# Mutating a Minibinder Against a Bacterial Four-Helix Bundle

The target is a bacterial four-helix bundle protein, possibly one domain of a longer chain. Its binding site lies mostly along helices and mixes hydrophobic side chains with polar and charged ones.

Target sequence: MKLQTDNAVLVLNYQFALHVVKLNQYLTTEKKEYVLSKQLLRSGTSIGANLNEAQAAISKKDFIAKMSIASKEAIEIGYWLNLLADSEYIDRNSVKTQAIFTE

The starting minibinder, 77 residues long: SEEEKAAKDEERWKKVRRTEAKALEMSPSDSAKLFKSLEKEFEDDEDPSEEEVMEAAKTAVRAWKNIARAKRMLEAV

Predicted complex (target, then binder):
């Protein structure tokens, strides 16, 4: 049995999911925003999960299906990020966002 | 011949990779990694149709494009 976490691409995608988790924590604790942040968290963690499943695909159809889901979730998280920014829950390119990223 | 099939297959994947990667402005390194994974999914198929190869390639490139955009957006906030 091979460990899926040894793939460098999967490790980089996990760092993306971790960043989404940190942003969710910021939104819920600092901004008291719970509804949009839940959607962000679901979409953001789903990308990595589906990419991981695509790496273990049992057929070409399975690979395409998992990649398609990851693609759709990436579109969805972009929508949530824009909505959060346009509603002023987050700032684009802020020092505060960078501080969350470095903790 | 086996050599002719291998050369034909390599030329097909090279053309697909070049076309789709250029349209999405992928780095050569990222493009190579993505299409290496895609080629692995077809390694047991002796003669995949061009339509089948292109469908899988378009799906993989579209996914990478959308994920790359999401990463940039997340880094910008």
């Amino acid at each position: 049995m091979k460990l899926q976490t040894d793939n460098a691409v999967l490790v980089l995608n996990y760092q993306f999911a971790l960043h989404v988790v940190k942003l969710n924590q910021y939104l819920t604790t600092e901004k008291k925003e719970y509804v949009l942040s839940k959607q962000l968290l679901r979409s953001g963690t789903s990308i990595g999960a589906n990419l991981n499943e695509a790496q273990a695909a049992i057929s070409k159809k399975d690979f395409i299906a998992k990649m398609s889901i990851a693609s759709k979730e990436a579109i969805e998280i972009g929508y949530w990020l824009n909505l959060l920014a346009d509603s002023e829950y987050i700032d684009r390119n802020s020092v505060k966002t960078q501080a969350i990223f470095t903790e | 011949s086996e050599e002719e099939k291998a050369a034909k297959d390599e030329e097909r994947w090279k053309k697909v990779r070049r076309t789709e990667a250029k349209a999405l402005e992928m780095s050569p390194s990222d493009s190579a990694k993505l299409f290496k994974s895609l080629e692995k999914e077809f390694e047991d198929d002796e003669d995949p149709s061009e339509e089948e190869v292109m469908e899988a390639a378009k799906t993989a490139v579209r996914a990478w494009k959308n994920i790359a955009r999401a990463k940039r957006m997340l880094e910008a906030v």

Every structure and outcome here comes from computation, with nothing measured at the bench. Each variant is compared with the parent sequence, the best design so far, and its mutations carry forward only if it improves on that parent.

## E20→H

Problem: Binder E20, in helix 1, has no stable target contact. Does E20→H enhance predicted binding?

Solution: No, it is essentially unaltered. Histidine also stays clear of the target, which probably explains the indifference.

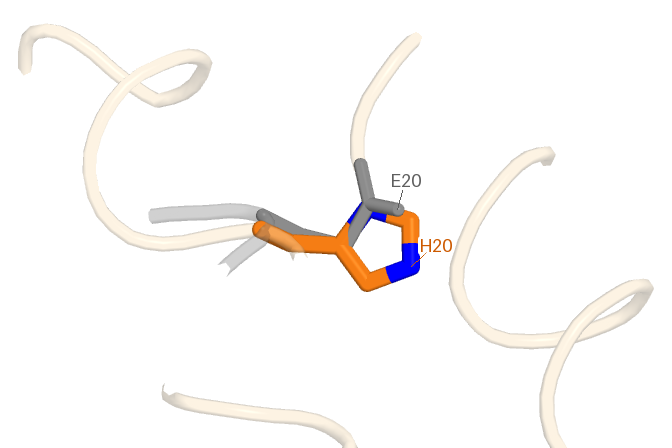
E20→H with the old binder overlaid on the new pose, old side chain gray and new orange; target residues, blue elsewhere, are too distant to draw. Dashes in these pictures mark polar contacts in a single prediction; a bond that most other predictions lack is treated as absent in the text.

## A70→F/M73→L

Problem: In binder helix 3, A70 rests against target F16 and A74, and M73 against target G78 and L81. Up, down, or flat: predicted binding after A70→F/M73→L?

Solution: Far down, with no reliable bound arrangement. Phenylalanine may overfill the space alanine occupies, although the two mutations cannot be judged separately.

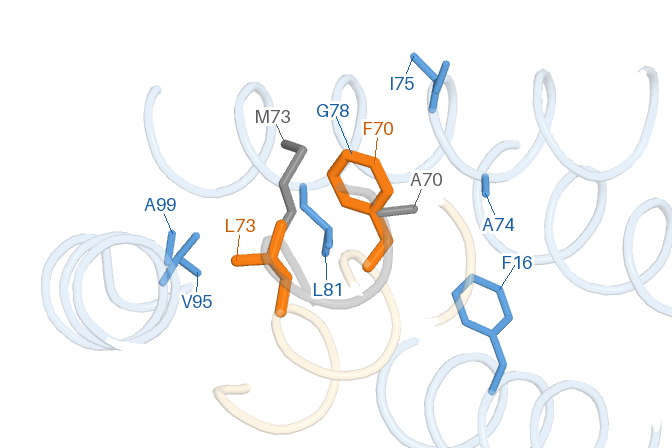
A70→F/M73→L with target F16, A74, G78 and L81.

## F42→D/R69→Y

Problem: Binder F42, in helix 2, touches target K60, while binder R69, in helix 3, has no consistent partner. With F42→D/R69→Y, would the binder be expected to hold on more firmly?

Solution: No, far less firmly, and its placement becomes uncertain. Trading an aromatic ring for a short, charged aspartate may cost packing, but either mutation could be responsible.

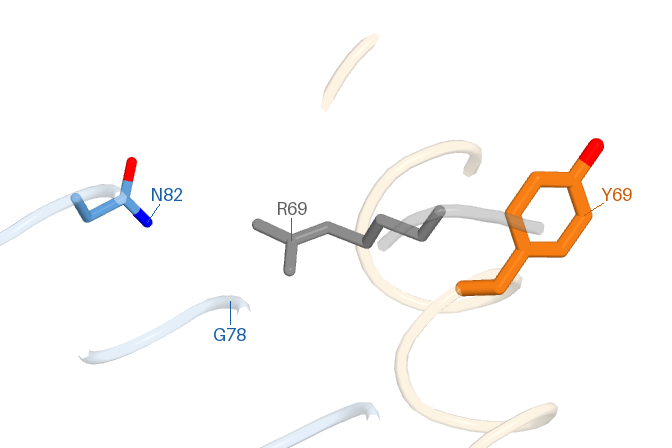
R69→Y, overlaid on the earlier design's pose, with target G78 and N82.

## K71→Y

Problem: Binder K71, in helix 3, lies against target F16. Is modelled binding enhanced by K71→Y?

Solution: Yes, enhanced, and this becomes the parent sequence. Tyrosine still meets F16, plausibly giving that ring a broader, more rigid partner. Elsewhere, binder S37 gains contact with target Q55, and binder W64 with target V9 and L51.

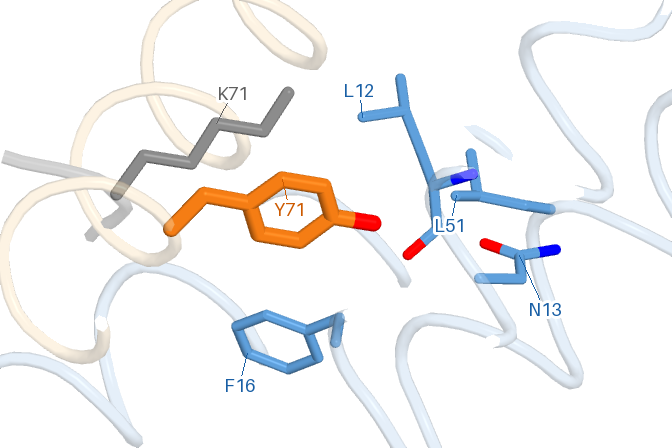
K71→Y with target L12, N13, F16 and L51.

## L74→F

Problem: Binder L74, in helix 3, nestles among target F16, H19, V20 and L81, its backbone hydrogen bonding to H19. Does L74→F send predicted binding up, down, or nowhere?

Solution: Sharply down. The ring also reaches target L23 and I77, but the hydrogen bond disappears and the binder shifts, pulling its K33 off target A8 and its E41 off target F63. The pocket seems better sized for leucine.

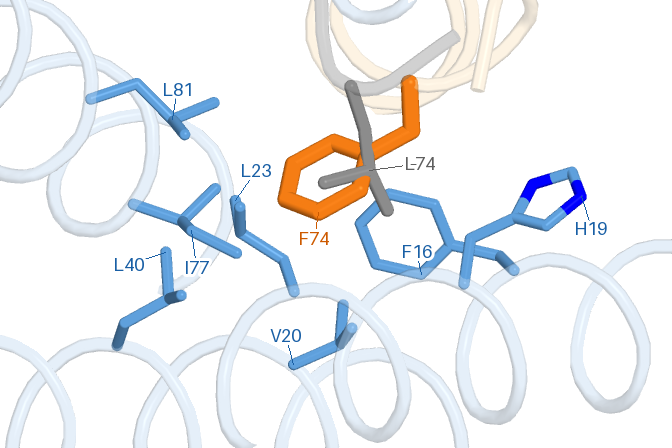
L74→F with target F16, H19, V20, L23, I77 and L81.

## S27→D/V77→I

Problem: Binder S27 sits in a loop without lasting target contact, and the terminal V77 touches target I90. Would S27→D/V77→I give a firmer predicted hold?

Solution: Yes, firmer, and both mutations carry forward. Binder I77 keeps target I90 and adds F101, while D27 stays unengaged. Binder R69 now hydrogen bonds to the backbone of target I100 and F101 and touches E103. Isoleucine's extra carbon may fill this hydrophobic patch better, but neither mutation is tested alone.

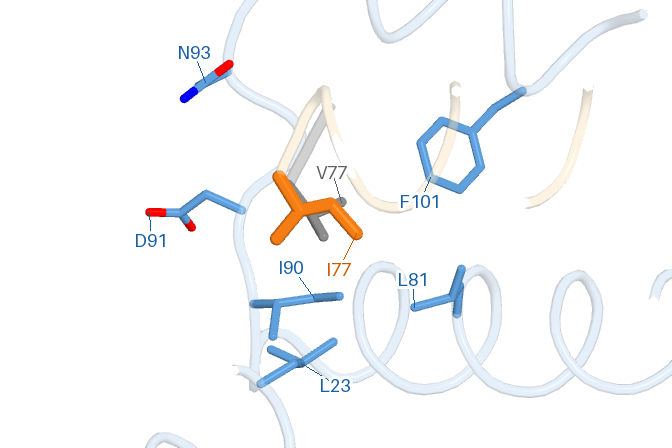
V77→I with target L23, L81, I90 and F101.

## E41→W

Problem: Binder E41, in helix 2, contacts target A57, K60 and F63 and hydrogen bonds to the K60 backbone. Does E41→W enhance computed binding?

Solution: No, it is greatly diminished. Tryptophan adds target I58 and S59 but loses the hydrogen bond, and binder S37, A60 and W64 lose target Q55, F63 and L12, respectively. Its bulk may pry neighboring surfaces apart.

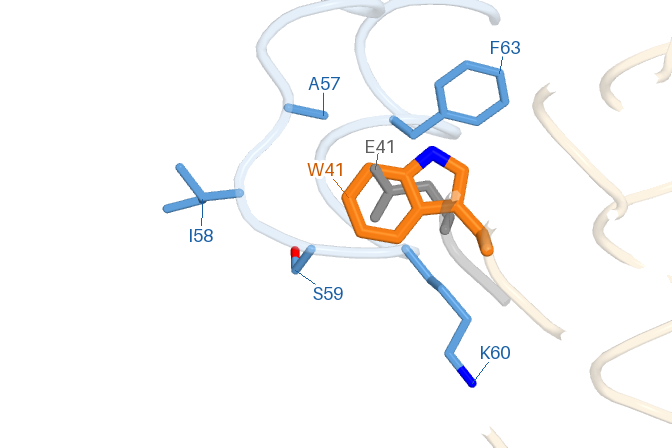
E41→W with target A57, I58, S59, K60 and F63.

## K33→R

Problem: Binder K33, in helix 2, leans on target L3 and A8. Up, down, or flat: modelled binding after K33→R?

Solution: Far down. Arginine keeps only A8, and binder L34, S37 and A60 part from target L3, Q55 and F63, respectively. The charge is unchanged, so arginine's broader tip is the likelier difficulty.

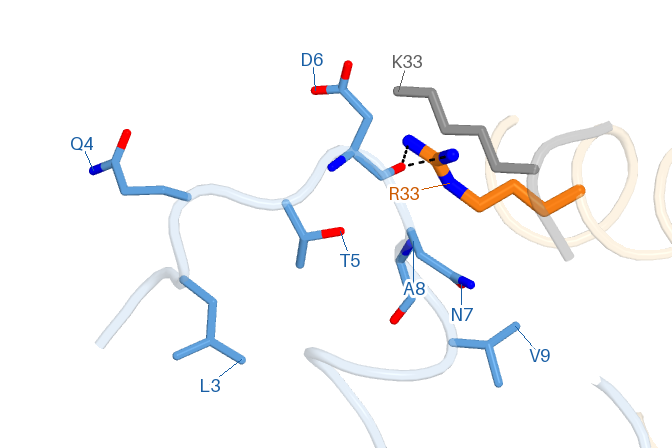
K33→R with target L3, D6, A8 and V9.

## N66→V

Problem: Binder N66, in helix 3, hydrogen bonds to target S71 and touches I75. Would the binder be expected to grip more firmly with N66→V?

Solution: No, much less firmly, and no dependable complex emerges. Valine's side chain cannot hydrogen bond, and its branched shape is not ideal in a helix; either could contribute.

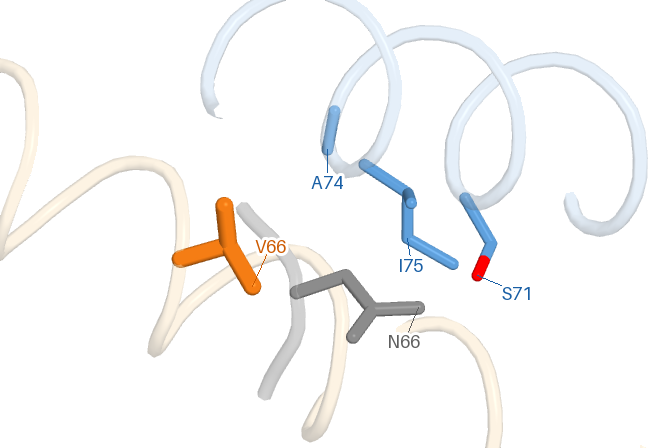
N66→V with target S71, A74 and I75.

## A70→N

Problem: In the current parent sequence, binder A70 sits against target F16. Is predicted binding enhanced by A70→N?

Solution: No, it is severely diminished, and the binder cannot be placed reliably. Together with the earlier phenylalanine variant, this suggests there is little room for a larger side chain, polar or not.

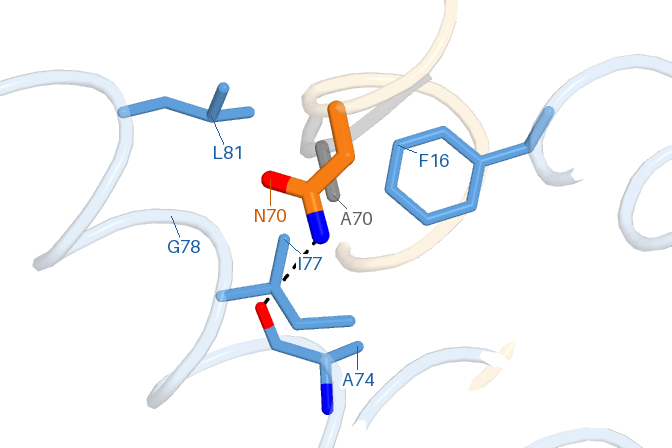
A70→N with target F16, A74, I77, G78 and L81.

## K36→S

Problem: Binder K36, in helix 2, only grazes target D6. Is computed binding up, down, or flat after K36→S?

Solution: Steeply down. Serine has no stable target contact, and binder A60 loses target F63. Lysine may offer charge attraction or helix stability, but the contacts alone do not explain so large a drop.

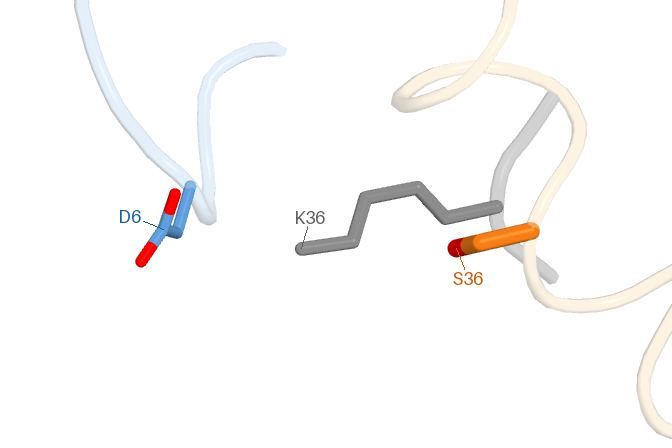
K36→S with target D6.

## E41→Y

Problem: Binder E41 lies against target A57, K60 and F63, hydrogen bonded to the K60 backbone. Would E41→Y make the modelled hold firmer?

Solution: No, far weaker. Tyrosine bonds to the target A57 backbone instead and adds S59, while binder D45 and E52 lose target K60 and binder S37 loses Q55. As with tryptophan, a large ring appears to gain local contact at its neighbors' expense.

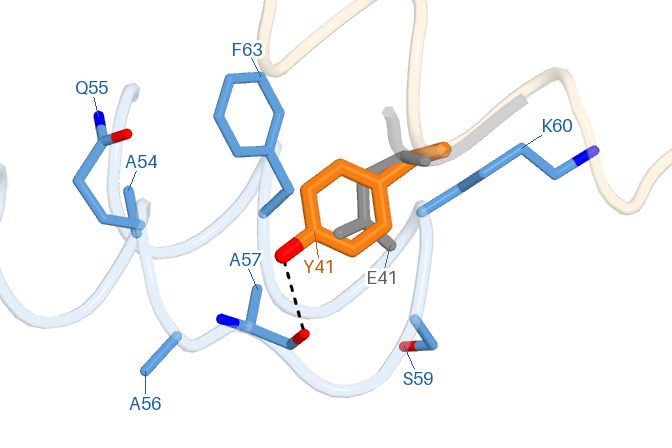
E41→Y with target A57, S59, K60 and F63.

## K36→N/R69→Y

Problem: Binder K36 brushes target D6, while binder R69 bonds to the backbone of target I100 and F101 and touches E103. Does K36→N/R69→Y enhance predicted binding?

Solution: No, it is greatly diminished. N36 has no regular partner, Y69 merely skims target N82, and the binder shifts, shedding helix 2 contacts with target L3, Q55 and F63. Losing arginine's hydrogen bonds may hurt, but replacing K36 is already costly in the serine variant.

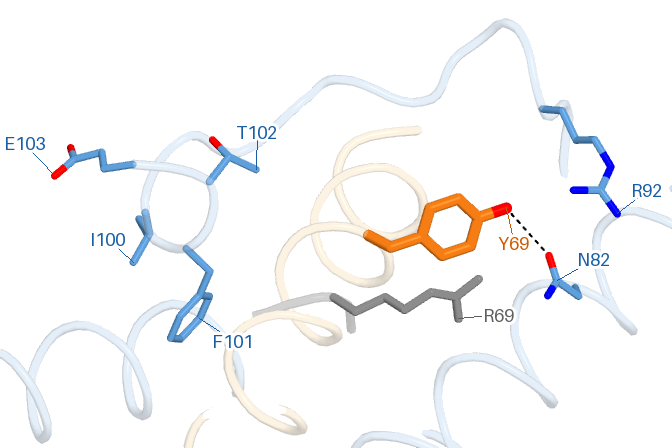
R69→Y with target N82, I100, F101 and E103.

## L34→I

Problem: Binder L34, in helix 2, meets target L3. Up, down, or flat: expected binding after L34→I?

Solution: Far down. Isoleucine loses L3, while binder S37 and L74 lose target Q55 and L81, respectively. The two side chains are isomers, so branching nearer the backbone probably spoils the fit.

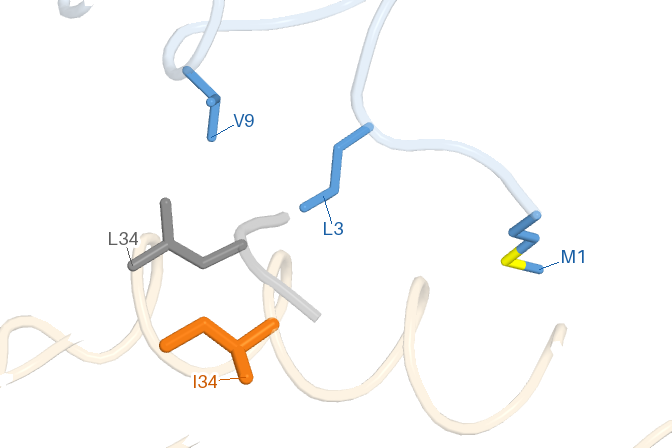
L34→I with target M1, L3 and V9.

## A7→E

Problem: Binder A7, in helix 1, makes no sustained contact with the target. With A7→E, would the predicted grip be firmer?

Solution: Yes, firmer, and this becomes the parent sequence. E7 itself stays off the target, yet the binder repositions. Its W13 now meets target S59, K60 and F63, while its L34, S37 and L38 release target L3, Q55 and F63. The effect appears indirect, and the contacts do not reveal its cause.

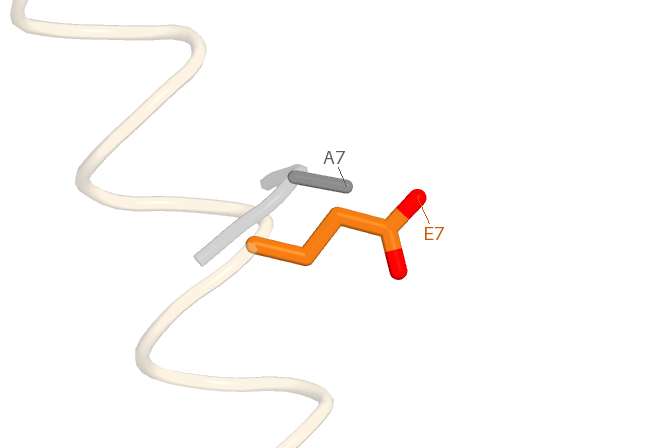
A7→E with the old binder overlaid on the new pose and no target residue near enough to draw.

## E52→D

Problem: Binder E52, in helix 3, touches target K60 and forms a salt bridge with K61. Is modelled binding enhanced by E52→D?

Solution: No, it is essentially unaltered, so E52 stays. Aspartate preserves the contacts and the salt bridge, suggesting that side-chain length matters little here when the charge is kept.

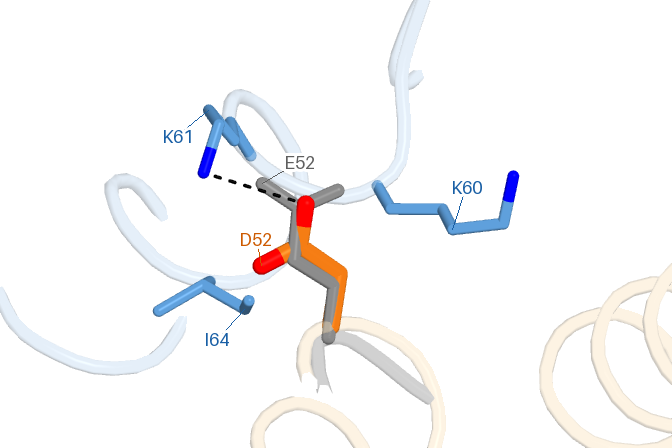
E52→D with target K60, K61 and I64.

## Y71→R

Problem: Binder Y71 rests on target F16. Is predicted binding up, down, or flat after Y71→R?

Solution: Sharply down. Arginine still touches F16, but the binder shifts: its W13 leaves target S59, K60 and F63, and helix 2 contacts return at K60 and F63. A flexible, charged side chain may be a poorer match for the target's ring.

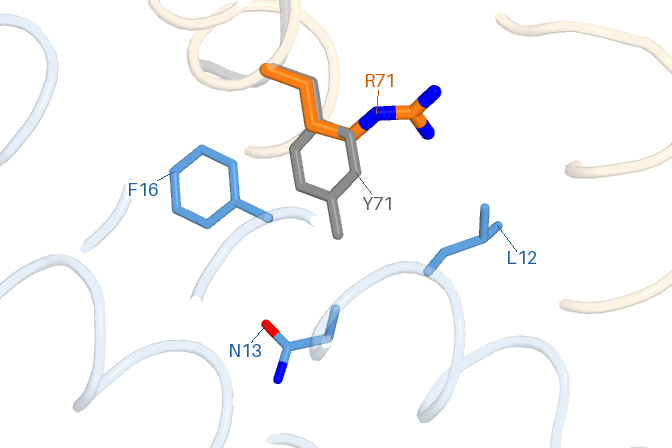
Y71→R with target L12, N13 and F16.

## Y71→Q

Problem: The parent sequence still pairs binder Y71 with target F16. Would Y71→Q give a firmer computed hold?

Solution: No, a much weaker one. Glutamine touches target L12, F16 and H19 and hydrogen bonds to H19 and the F16 backbone, yet the binder shifts and its W13 again disengages. Added polar contacts apparently cannot replace aromatic packing.

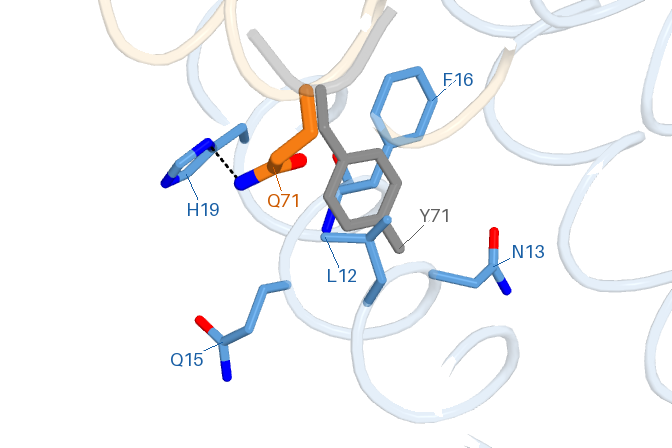
Y71→Q with target L12, F16 and H19.

## A7→E/S27→D/K71→Y/V77→I

The best design carries these four mutations. Its predicted binding is far better than the starting design's, and its interface is modelled with confidence.

Final sequence: SEEEKAEKDEERWKKVRRTEAKALEMDPSDSAKLFKSLEKEFEDDEDPSEEEVMEAAKTAVRAWKNIARAYRMLEAI

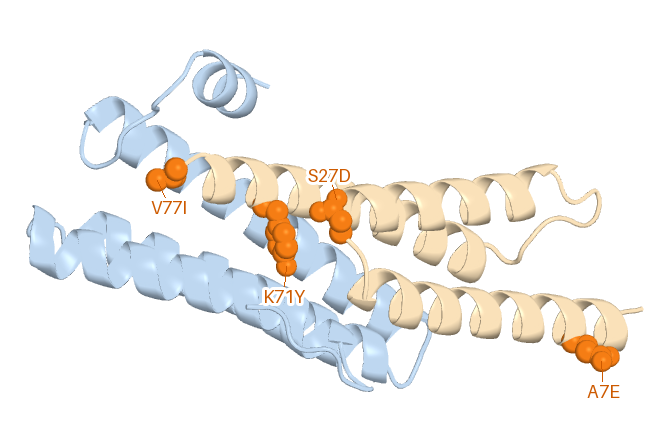
The final complex, with the target pale blue, the binder pale orange and the mutated side chains as orange spheres.

## What this target wants from a binder

The predictions favor an interface built around binder helix 3. Near target F16 and A74, they favor a small A70, an aromatic Y71 and a leucine-sized residue at binder position 74. Binder M73 and I77 cover the hydrophobic patch around target L81, I90 and F101, though neither is tested alone.

Polar residues suit places where they have specific partners: binder N66 at target S71, binder R69 at the target's C-terminal backbone, and either acidic residue at binder position 52 beside target K61. In the final arrangement, helix 1 also contributes, with binder W13, V16 and the initially unengaged E20 against target F63.

The predictions disfavor enlarging binder positions 70 or 74, putting valine at 66, or replacing Y71 with arginine or glutamine. In the earlier arrangement, they also penalize large rings at binder position 41 and even modest changes at 33, 34 and 36. Above all, they disfavor gaining contacts at one residue while unsettling the rest of the interface.